Editing a minibinder against the ferric uptake regulation protein

The target is the ferric uptake regulation protein from Bacillota, a bacterial regulator of iron uptake genes. The site of interest combines helices, their neighboring loops and a little strand, with a mix of charged, polar and nonpolar side chains.

Target sequence, possibly one domain of the protein: MNTTLEKLKERIKDKKYKLTTQRQTILQAFIDAEEKHLCAEDVYVLVKAVAPDIGLATIYRTLDLFTELDLLKRLDFGDGRNRYELNDEEFAHFHHHLICVKCGCVKEFEDDMLETLESIIAKKLNFKTIDHQLKVYGYCGDCQEKMKAEEAAAQKGE

Starting binder, 64 residues: PPLSVAEQSELQHEMLRNNPELREAFRAFLRENPDDGDDGGDLAEDVPIFEIFLPEYLARKRRQ

Predicted structure:
Amino acid sequence: MNTTLEKLKERIKDKKYKLTTQRQTILQAFIDAEEKHLCAEDVYVLVKAVAPDIGLATIYRTLDLFTELDLLKRLDFGDGRNRYELNDEEFAHFHHHLICVKCGCVKEFEDDMLETLESIIAKKLNFKTIDHQLKVYGYCGDCQEKMKAEEAAAQKGE
Amino acid sequence: PPLSVAEQSELQHEMLRNNPELREAFRAFLRENPDDGDDGGDLAEDVPIFEIFLPEYLARKRRQ
């Protein structure tokens, strides 16, 4: 169950860095979190419950270090906030992102359909794909419900 | 009256959460002022470093 954590610990040691208590706490937050795409402020909230002495400066420096070591992947979804996710070398699928333009939440999906697209690209365009990313912008379910309620209220208030 | 460490940390969190320009500036400040303590220990002095950063940031903004 902790295979990802053990691989990440080994990578830190290979780069001659210590796995300090603070670094391990921040790394564990990414492993335990339900949300896989955390900004520094999300990490602060998660970490504060177990290590109240860790502040944002430490978190920013640690996230930068972990990105430099390829333990995390830094993501830019166009909203001005860097988000981070674990860089899992064992995944056979790319994770794709659905971005809500109203609340900023990010959901992942995994779908083999893009493998078919890669085959088409290789055959038709003579292009060897080594990576791809799919970002889809729209409205999450919660925001859709809010928008329906607001629209209904505005129509009644005429 | 001085704020506790916890109160200061929460205020800093609120300020950074709500201000993308401030966040970018603070991250740049941290890169320009690396911690010369290598991997030695736990907790850096998070609260004091923001207190050094913020007046410098505000002074620079006033000159622009």

All structures and outcomes here are computed, and none is measured. Each trial edits the best design so far, called the parent, and is compared with it. The first parent is the starting binder, which the prediction cannot place reliably on the target.

Trial 1, Arg27Val + Asp39Phe + Ile49Leu, leaves predicted affinity about the same. The binder trades charges in helix 2 and a loop for nonpolar groups, with a conservative swap in helix 3. Neither design has a dependable placement, so there are no contacts to compare. The parent stays.

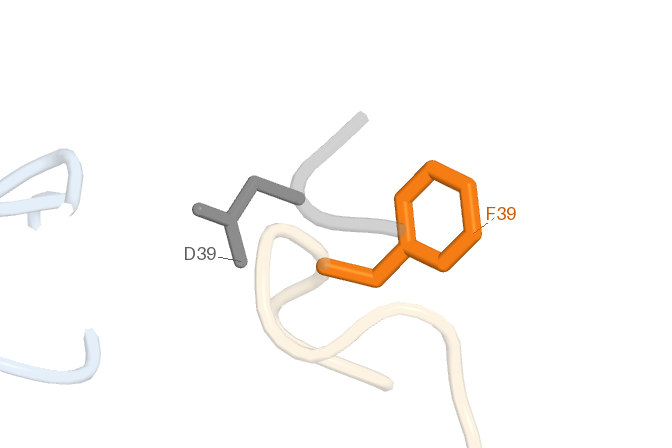
Asp39Phe, with the old binder laid onto the new pose, the old side chain gray and the new one orange; target residues, blue in close-ups, are too distant to draw. Here and below, any dashes link polar atoms that lie close in one sampled model; the text goes by what most predictions agree on, which may be fewer bonds.

Trial 2, Ser9Val + Gln12Val + Leu30Glu, comes out behind in the prediction and is dropped. Two polar residues in binder helix 1 become valine, and a helix 2 leucine becomes an acid. Valine is a poor helix former, which may matter, but the binding geometry is too uncertain to supply a reason.

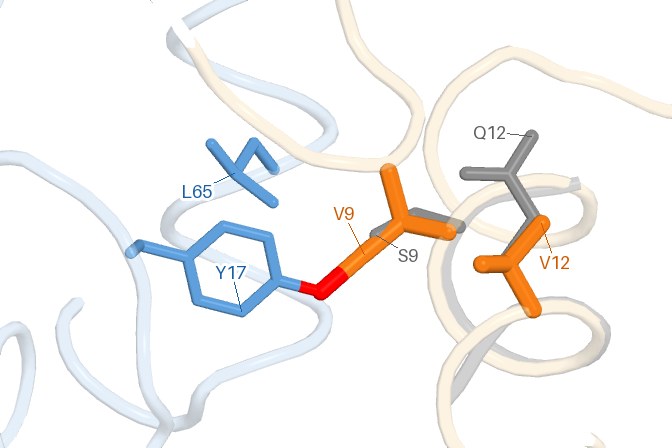
Ser9Val and Gln12Val with target Tyr17 and Leu65, the old binder overlaid on the new pose.

Trial 3, Leu16His + Phe26Met + Pro34Val, is expected to reduce affinity. Binder helix 1 becomes more polar, helix 2 loses an aromatic ring, and a loop gives up its stiff proline. No trustworthy contacts distinguish these effects, and the parent is kept.

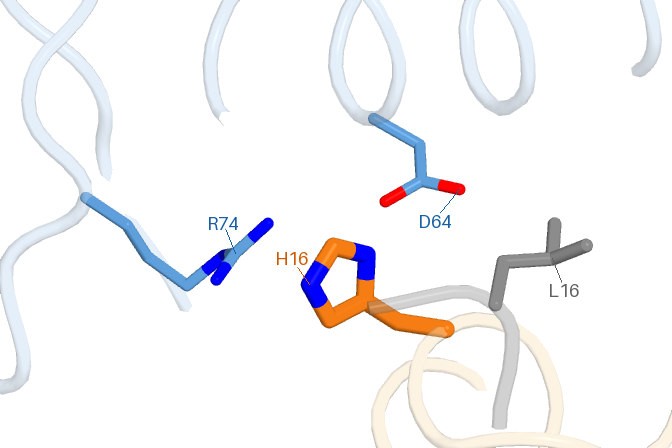
Leu16His with target Asp64 and Arg74, the old binder overlaid on the new pose.

Trial 4, Phe26Ser + Leu30Ala, gives a predicted loss and is discarded. Both edits shrink hydrophobic side chains a turn apart on binder helix 2. That face could be needed for folding or for meeting the target, though neither design docks clearly enough to tell.

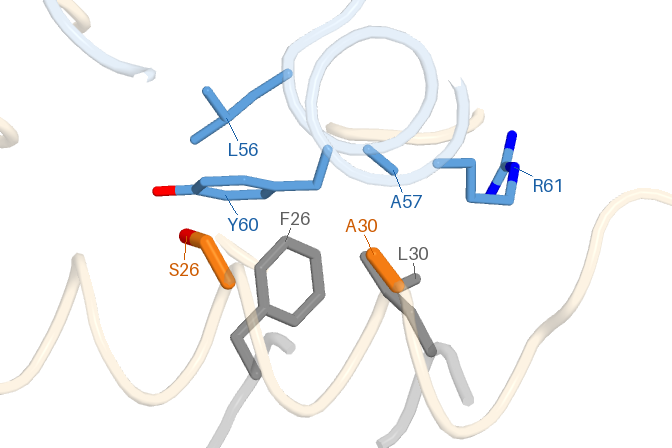
Phe26Ser and Leu30Ala with target Leu56, Ala57, Tyr60 and Arg61.

In trial 5, Leu16Lys + Arg27Gln, the modelled interaction gets weaker. Binder helix 1 gains a positive charge in place of leucine, while helix 2 loses one. The placement remains unresolved, so contacts do not explain the result. Neither edit is kept.

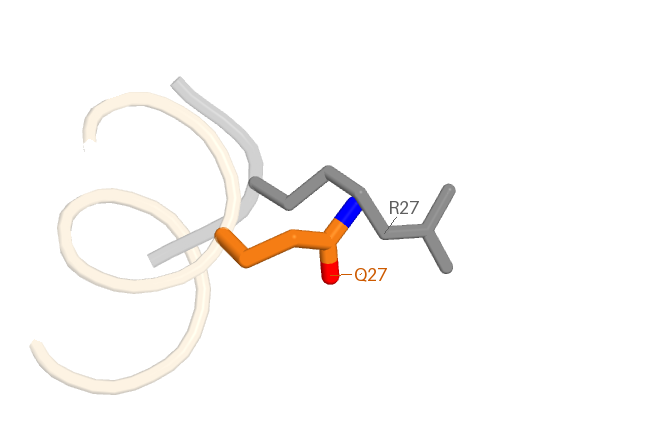
Arg27Gln, the old binder overlaid on the new pose, with no target residue near enough to draw.

Trial 6, Asp39Leu + Leu43Asn, comes out about level in the prediction. A binder loop exchanges an acid for a hydrophobe, and helix 3 exchanges a hydrophobe for a small amide. The binder still finds no definite position, and the parent stands.

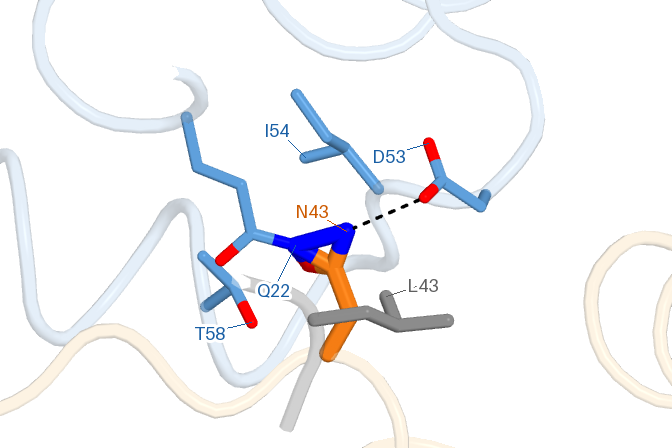
Leu43Asn with target Gln22, Asp53, Ile54 and Thr58.

Trial 7, His13Leu + Asp39Leu + Asp42Lys, also has little effect on predicted affinity. It adds nonpolar surface to binder helix 1 and removes two loop acids, reversing the charge of one. This sizable shift in charge does not settle the binder onto the target, and the edits are set aside.

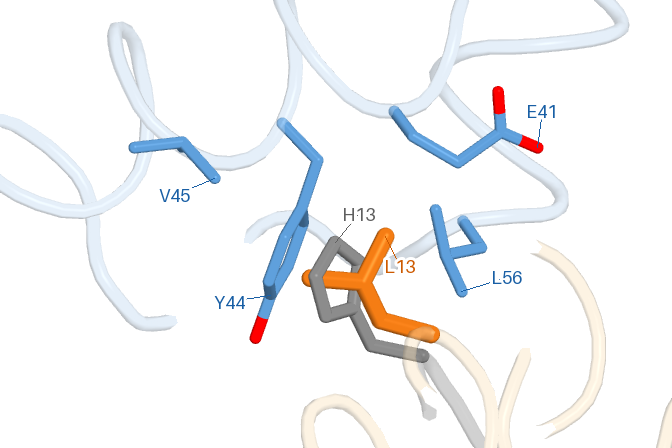
His13Leu with target Glu41, Tyr44, Val45 and Leu56.

With trial 8, Arg23Leu + Phe26Tyr, predicted affinity is lower, so the parent stays. Binder helix 2 loses a positive charge and gains a hydroxyl on its aromatic ring. A hydroxyl can be costly to bury without a partner, but with no reliable complex this is conjecture.

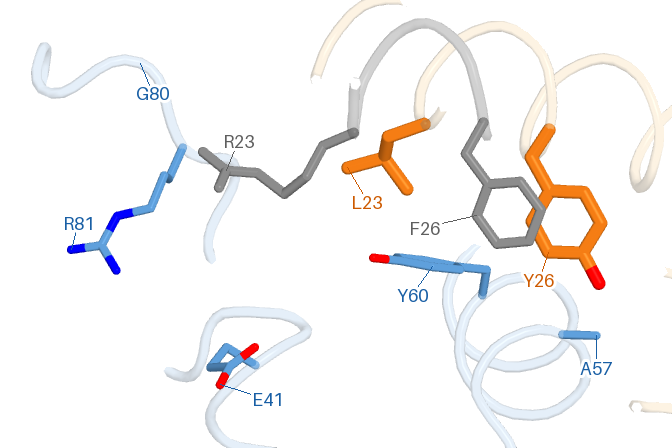
Arg23Leu and Phe26Tyr with target Glu41, Ala57, Tyr60, Gly80 and Arg81.

Trial 9, Pro34Thr + Asp39Glu, is a predicted loss and is not carried forward. These binder loop edits free the backbone and lengthen an acid. Both replacements of Pro34 so far accompany losses, so its rigidity may be useful, although neither is tested alone or has interpretable contacts.

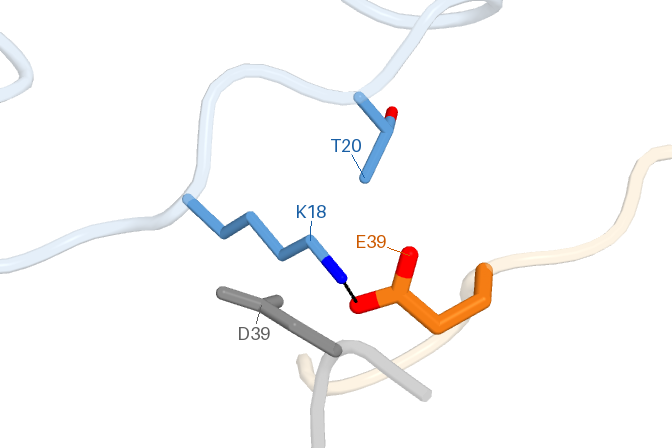
Asp39Glu with target Lys18 and Thr20, the old binder overlaid on the new pose.

Trial 10, Arg23Pro + Leu43Val, falls behind the parent in the prediction. Proline removes a backbone hydrogen bond donor in binder helix 2, and valine is less suited than leucine to helix 3. Less stable helices are a possible cause, but the docking stays ambiguous. Both edits are dropped.

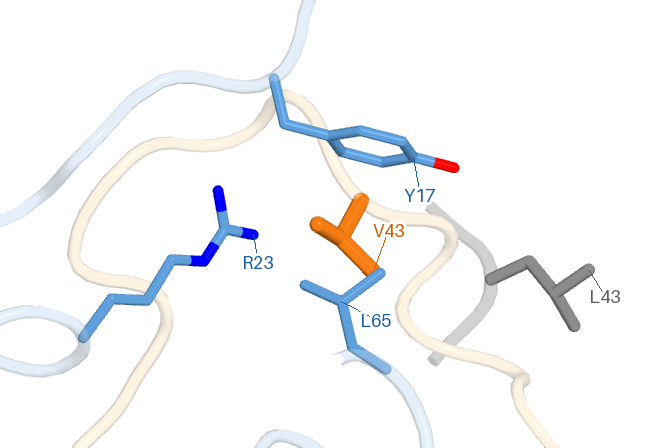
Leu43Val with target Tyr17, Arg23 and Leu65, the old binder overlaid on the new pose.

Trial 11, Ser9Asp + His13Arg, is expected to enhance affinity and becomes the parent. The binder now takes a well-defined position, with both new side chains, a turn apart on helix 1, facing one target helix. Binder Asp9 hydrogen bonds to target Tyr44 and forms a salt bridge with target Lys48. Binder Arg13 lies against target Glu41, Tyr44 and Val45.

The pair plausibly complements this helix, offering an acid to its lysine and a long basic side chain to its glutamate and nonpolar surface. The valine and leucine tried earlier at these positions offer no such charges. The edits arrive together, so neither can take the credit alone.

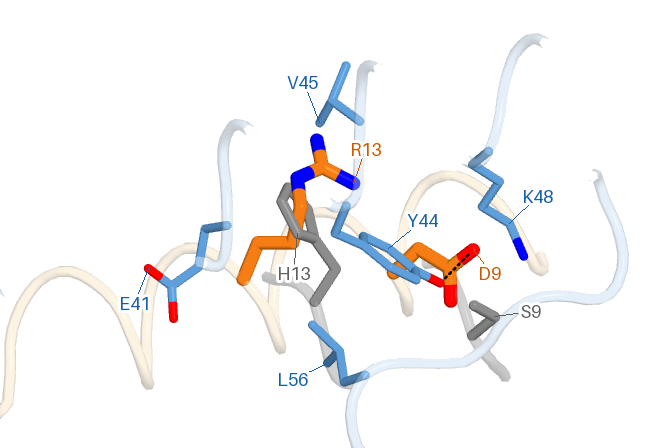
Ser9Asp and His13Arg with target Glu41, Tyr44, Val45, Lys48 and Leu56.

Trial 12, Leu30Lys + Glu45Asp, brings a large predicted loss and is rejected. In the parent, Leu30 on helix 2 nestles against target Ala57, Tyr60 and Arg61. Binder Glu45 on helix 3 rests on target Gly55 and hydrogen bonds to its backbone and to target Thr58. The variant loses its defined placement. Lysine may be repelled by target Arg61, and the shorter aspartate may fail to reach the glutamate's partners.

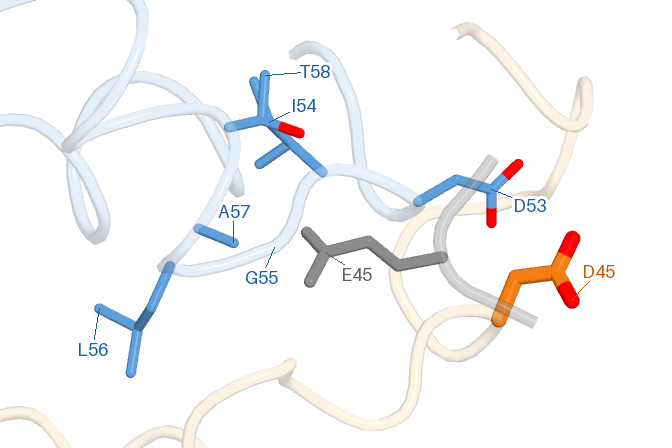
Glu45Asp, the variant laid onto the parent's pose, with target Asp53 through Thr58.

In trial 13, Glu24Asp + Phe26Ile + Asp42Trp, the modelled interaction gets much weaker. On the parent's helix 2, Glu24 only grazes target Asn82, whereas Phe26 sits against target Leu56, Ala57 and Tyr60. Binder loop residue Asp42 touches target Thr21 and Gln22 and hydrogen bonds to their backbone. The variant cannot be placed with confidence. Isoleucine may cover the nonpolar patch less well than a flat ring, and tryptophan may be too bulky for the acid's spot. The parent is retained.

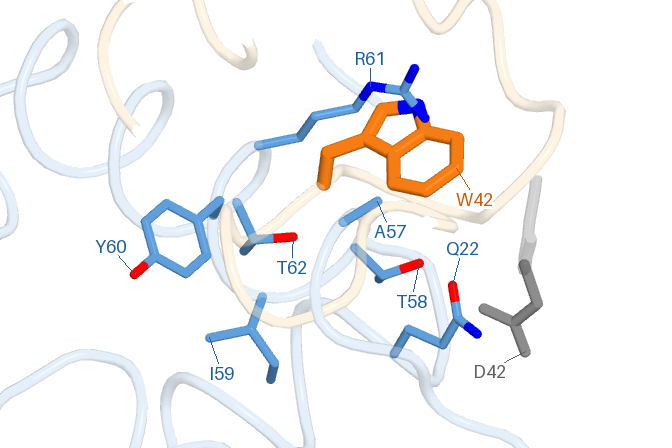
Asp42Trp, the variant laid onto the parent's pose, with target Gln22 and Ala57 through Thr62.

Trial 14, Leu16Arg + Glu45Ile + Ile49Tyr, comes out far behind in the prediction and is discarded. The parent's Leu16 on helix 1 contacts target Glu41, Leu56 and Tyr60. On helix 3, its Glu45 bonds to target Gly55 and Thr58, and its Ile49 leans on target Ala57. No clear binding mode survives the edits. Isoleucine cannot make the glutamate's hydrogen bonds, and the other two edits put larger, more polar groups against largely nonpolar surface. Any of these could contribute.

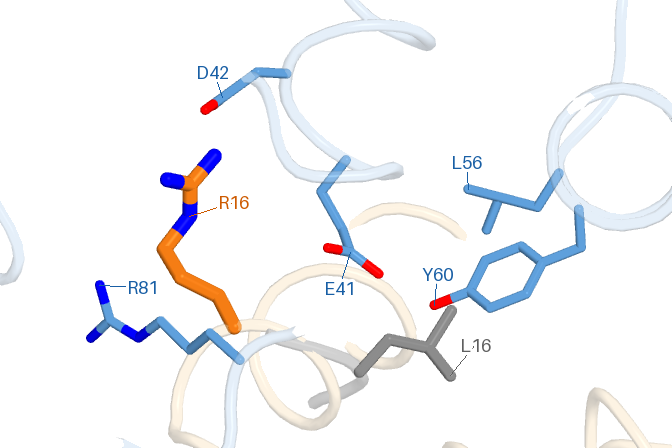
Leu16Arg, the variant laid onto the parent's pose, with target Glu41, Asp42, Leu56, Tyr60 and Arg81.

Trial 15, Asn19Asp + Glu32Ala + Gly40Glu, yields a predicted gain, and all three edits pass into the new parent. Binder positions 19, in a loop, and 32, in helix 2, make no lasting target contact before or after. Binder loop residue Gly40 merely brushes target Lys18, whereas Glu40 forms a salt bridge with it. This charge pair is the most visible explanation, though the other edits could act through the binder's own fold.

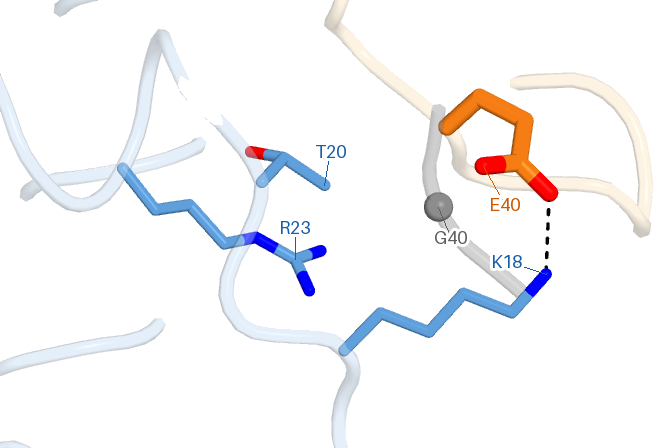
Gly40Glu with target Lys18, Thr20 and Arg23.

For trial 16, Arg23Met + Leu30Phe + Ile49Gln, predicted affinity is much lower. In the parent, binder Arg23 hydrogen bonds to the backbone of target Gly80. Binder Leu30 fits against target Ala57, Tyr60 and Arg61, and binder Ile49 meets the same alanine. The variant has no settled position. Methionine lacks arginine's hydrogen bond donors, phenylalanine may crowd the leucine's space, and glutamine makes a nonpolar contact polar. These possible causes cannot be separated, and the parent stays.

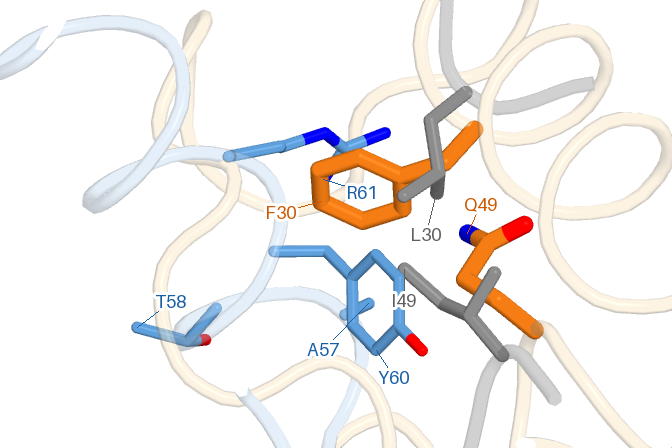
Leu30Phe and Ile49Gln, the variant laid onto the parent's pose, with target Ala57, Thr58, Tyr60 and Arg61.

Trial 17, Arg27Leu + Asp42Tyr + Ala44Gln, is expected to reduce affinity and is not kept. Binder Arg27 on helix 2 lies on target Tyr60 and forms a salt bridge with target Asp64, despite the like charge of target Arg74 nearby. Leucine keeps only the tyrosine contact. Binder Tyr42 gives up the aspartate's hydrogen bond to the target Thr21 backbone and just skims target Gln22. On binder helix 3, Gln44 loses the alanine's faint contact with target Asp53.

Elsewhere, binder Arg13 and Arg17 gain salt bridges to target Glu41, and Arg13 reaches target Leu56. Binder Arg13 loses its packing against target Glu41 and Val45, as does binder Leu16 against Glu41. The polar contacts lost at positions 27 and 42 may outweigh the new ones.

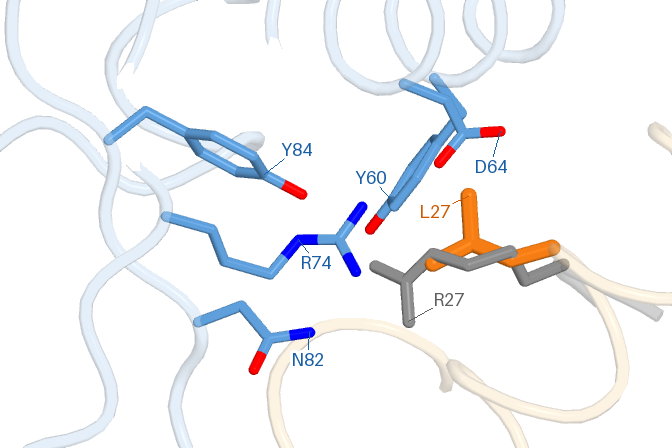
Arg27Leu with target Tyr60, Asp64, Arg74, Asn82 and Tyr84.

In trial 18, Asp35Lys + Asp42Thr + Ile49Thr, the modelled interaction gets much stronger, and the variant becomes the parent. In the binder's loop, Lys35 lies against target Arg61 as the aspartate does in the previous design, while Thr42 trades the hydrogen bond to the target Thr21 backbone for packing against target Asp53. On binder helix 3, Thr49 makes only glancing contact with target Ala57 and Arg61, where isoleucine rests on the alanine.

The pose shifts, and helix 1 gains and loses the same contacts as in trial 17, so those changes alone do not account for the result. A small neutral residue at 42 may let the loop settle beside the acidic target Asp53. Still, the contacts do not explain the size of the predicted gain, and no edit is isolated.

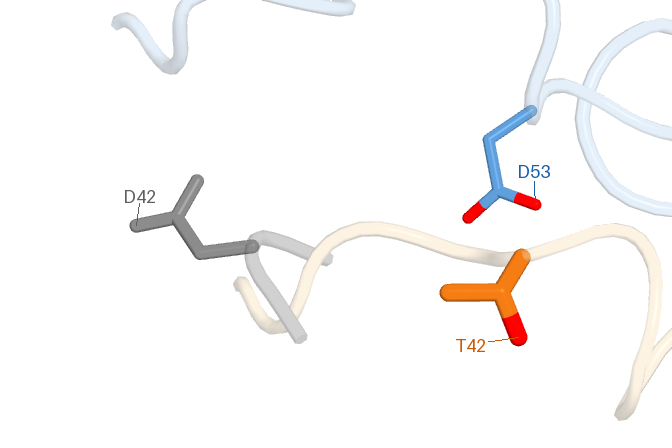
Asp42Thr with target Asp53, the old binder overlaid on the new pose.

The best design overall comes from trial 18 and carries Ser9Asp + His13Arg + Asn19Asp + Glu32Ala + Asp35Lys + Gly40Glu + Asp42Thr + Ile49Thr. Its predicted affinity is far higher than that of the starting binder, and its interface is modelled with confidence.

Final sequence: PPLSVAEQDELQREMLRNDPELREAFRAFLRANPKDGDDEGTLAEDVPTFEIFLPEYLARKRRQ

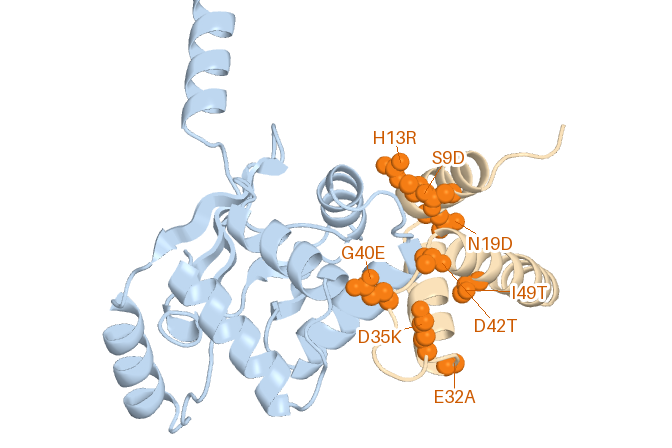
The whole final complex, with the target pale blue, the binder pale orange and the side chains that differ from the start as orange spheres.

Against this target, the predictions favor a hydrophobic center flanked by matched charges and hydrogen bonds to backbone. At the center, binder Phe26 meets target Ala57, and binder Leu30 meets target Ala57, Tyr60 and Arg61. Beside them, arginine suits binder position 23, bonding to the target Gly80 backbone, and position 27, pairing with target Asp64. On helix 1, the predictions favor aspartate at 9 for target Tyr44 and arginines at 13 and 17 for target Glu41. The earlier salt bridge to target Lys48 is absent from the final model.

In the binder's loop and helix 3, they favor well-placed acids. Binder Asp38 engages the target Lys18 backbone and target Arg23. Binder Glu40, no longer paired with Lys18, bonds to the backbone of target Thr21 and Gln22, and binder Asp46 to that of target Gly55, Ala57 and Thr58. These last two patches lie at the starts of target helices, where free backbone amides generally welcome a carboxylate. Threonine is accommodated at binder positions 42 and 49.

The predictions argue against replacing binder Arg23, Phe26 or Leu30, against polar or basic residues at 16, against large aromatics at 42, and against tyrosine or glutamine at 49. Each of these cautions is inferred from edits made in combination.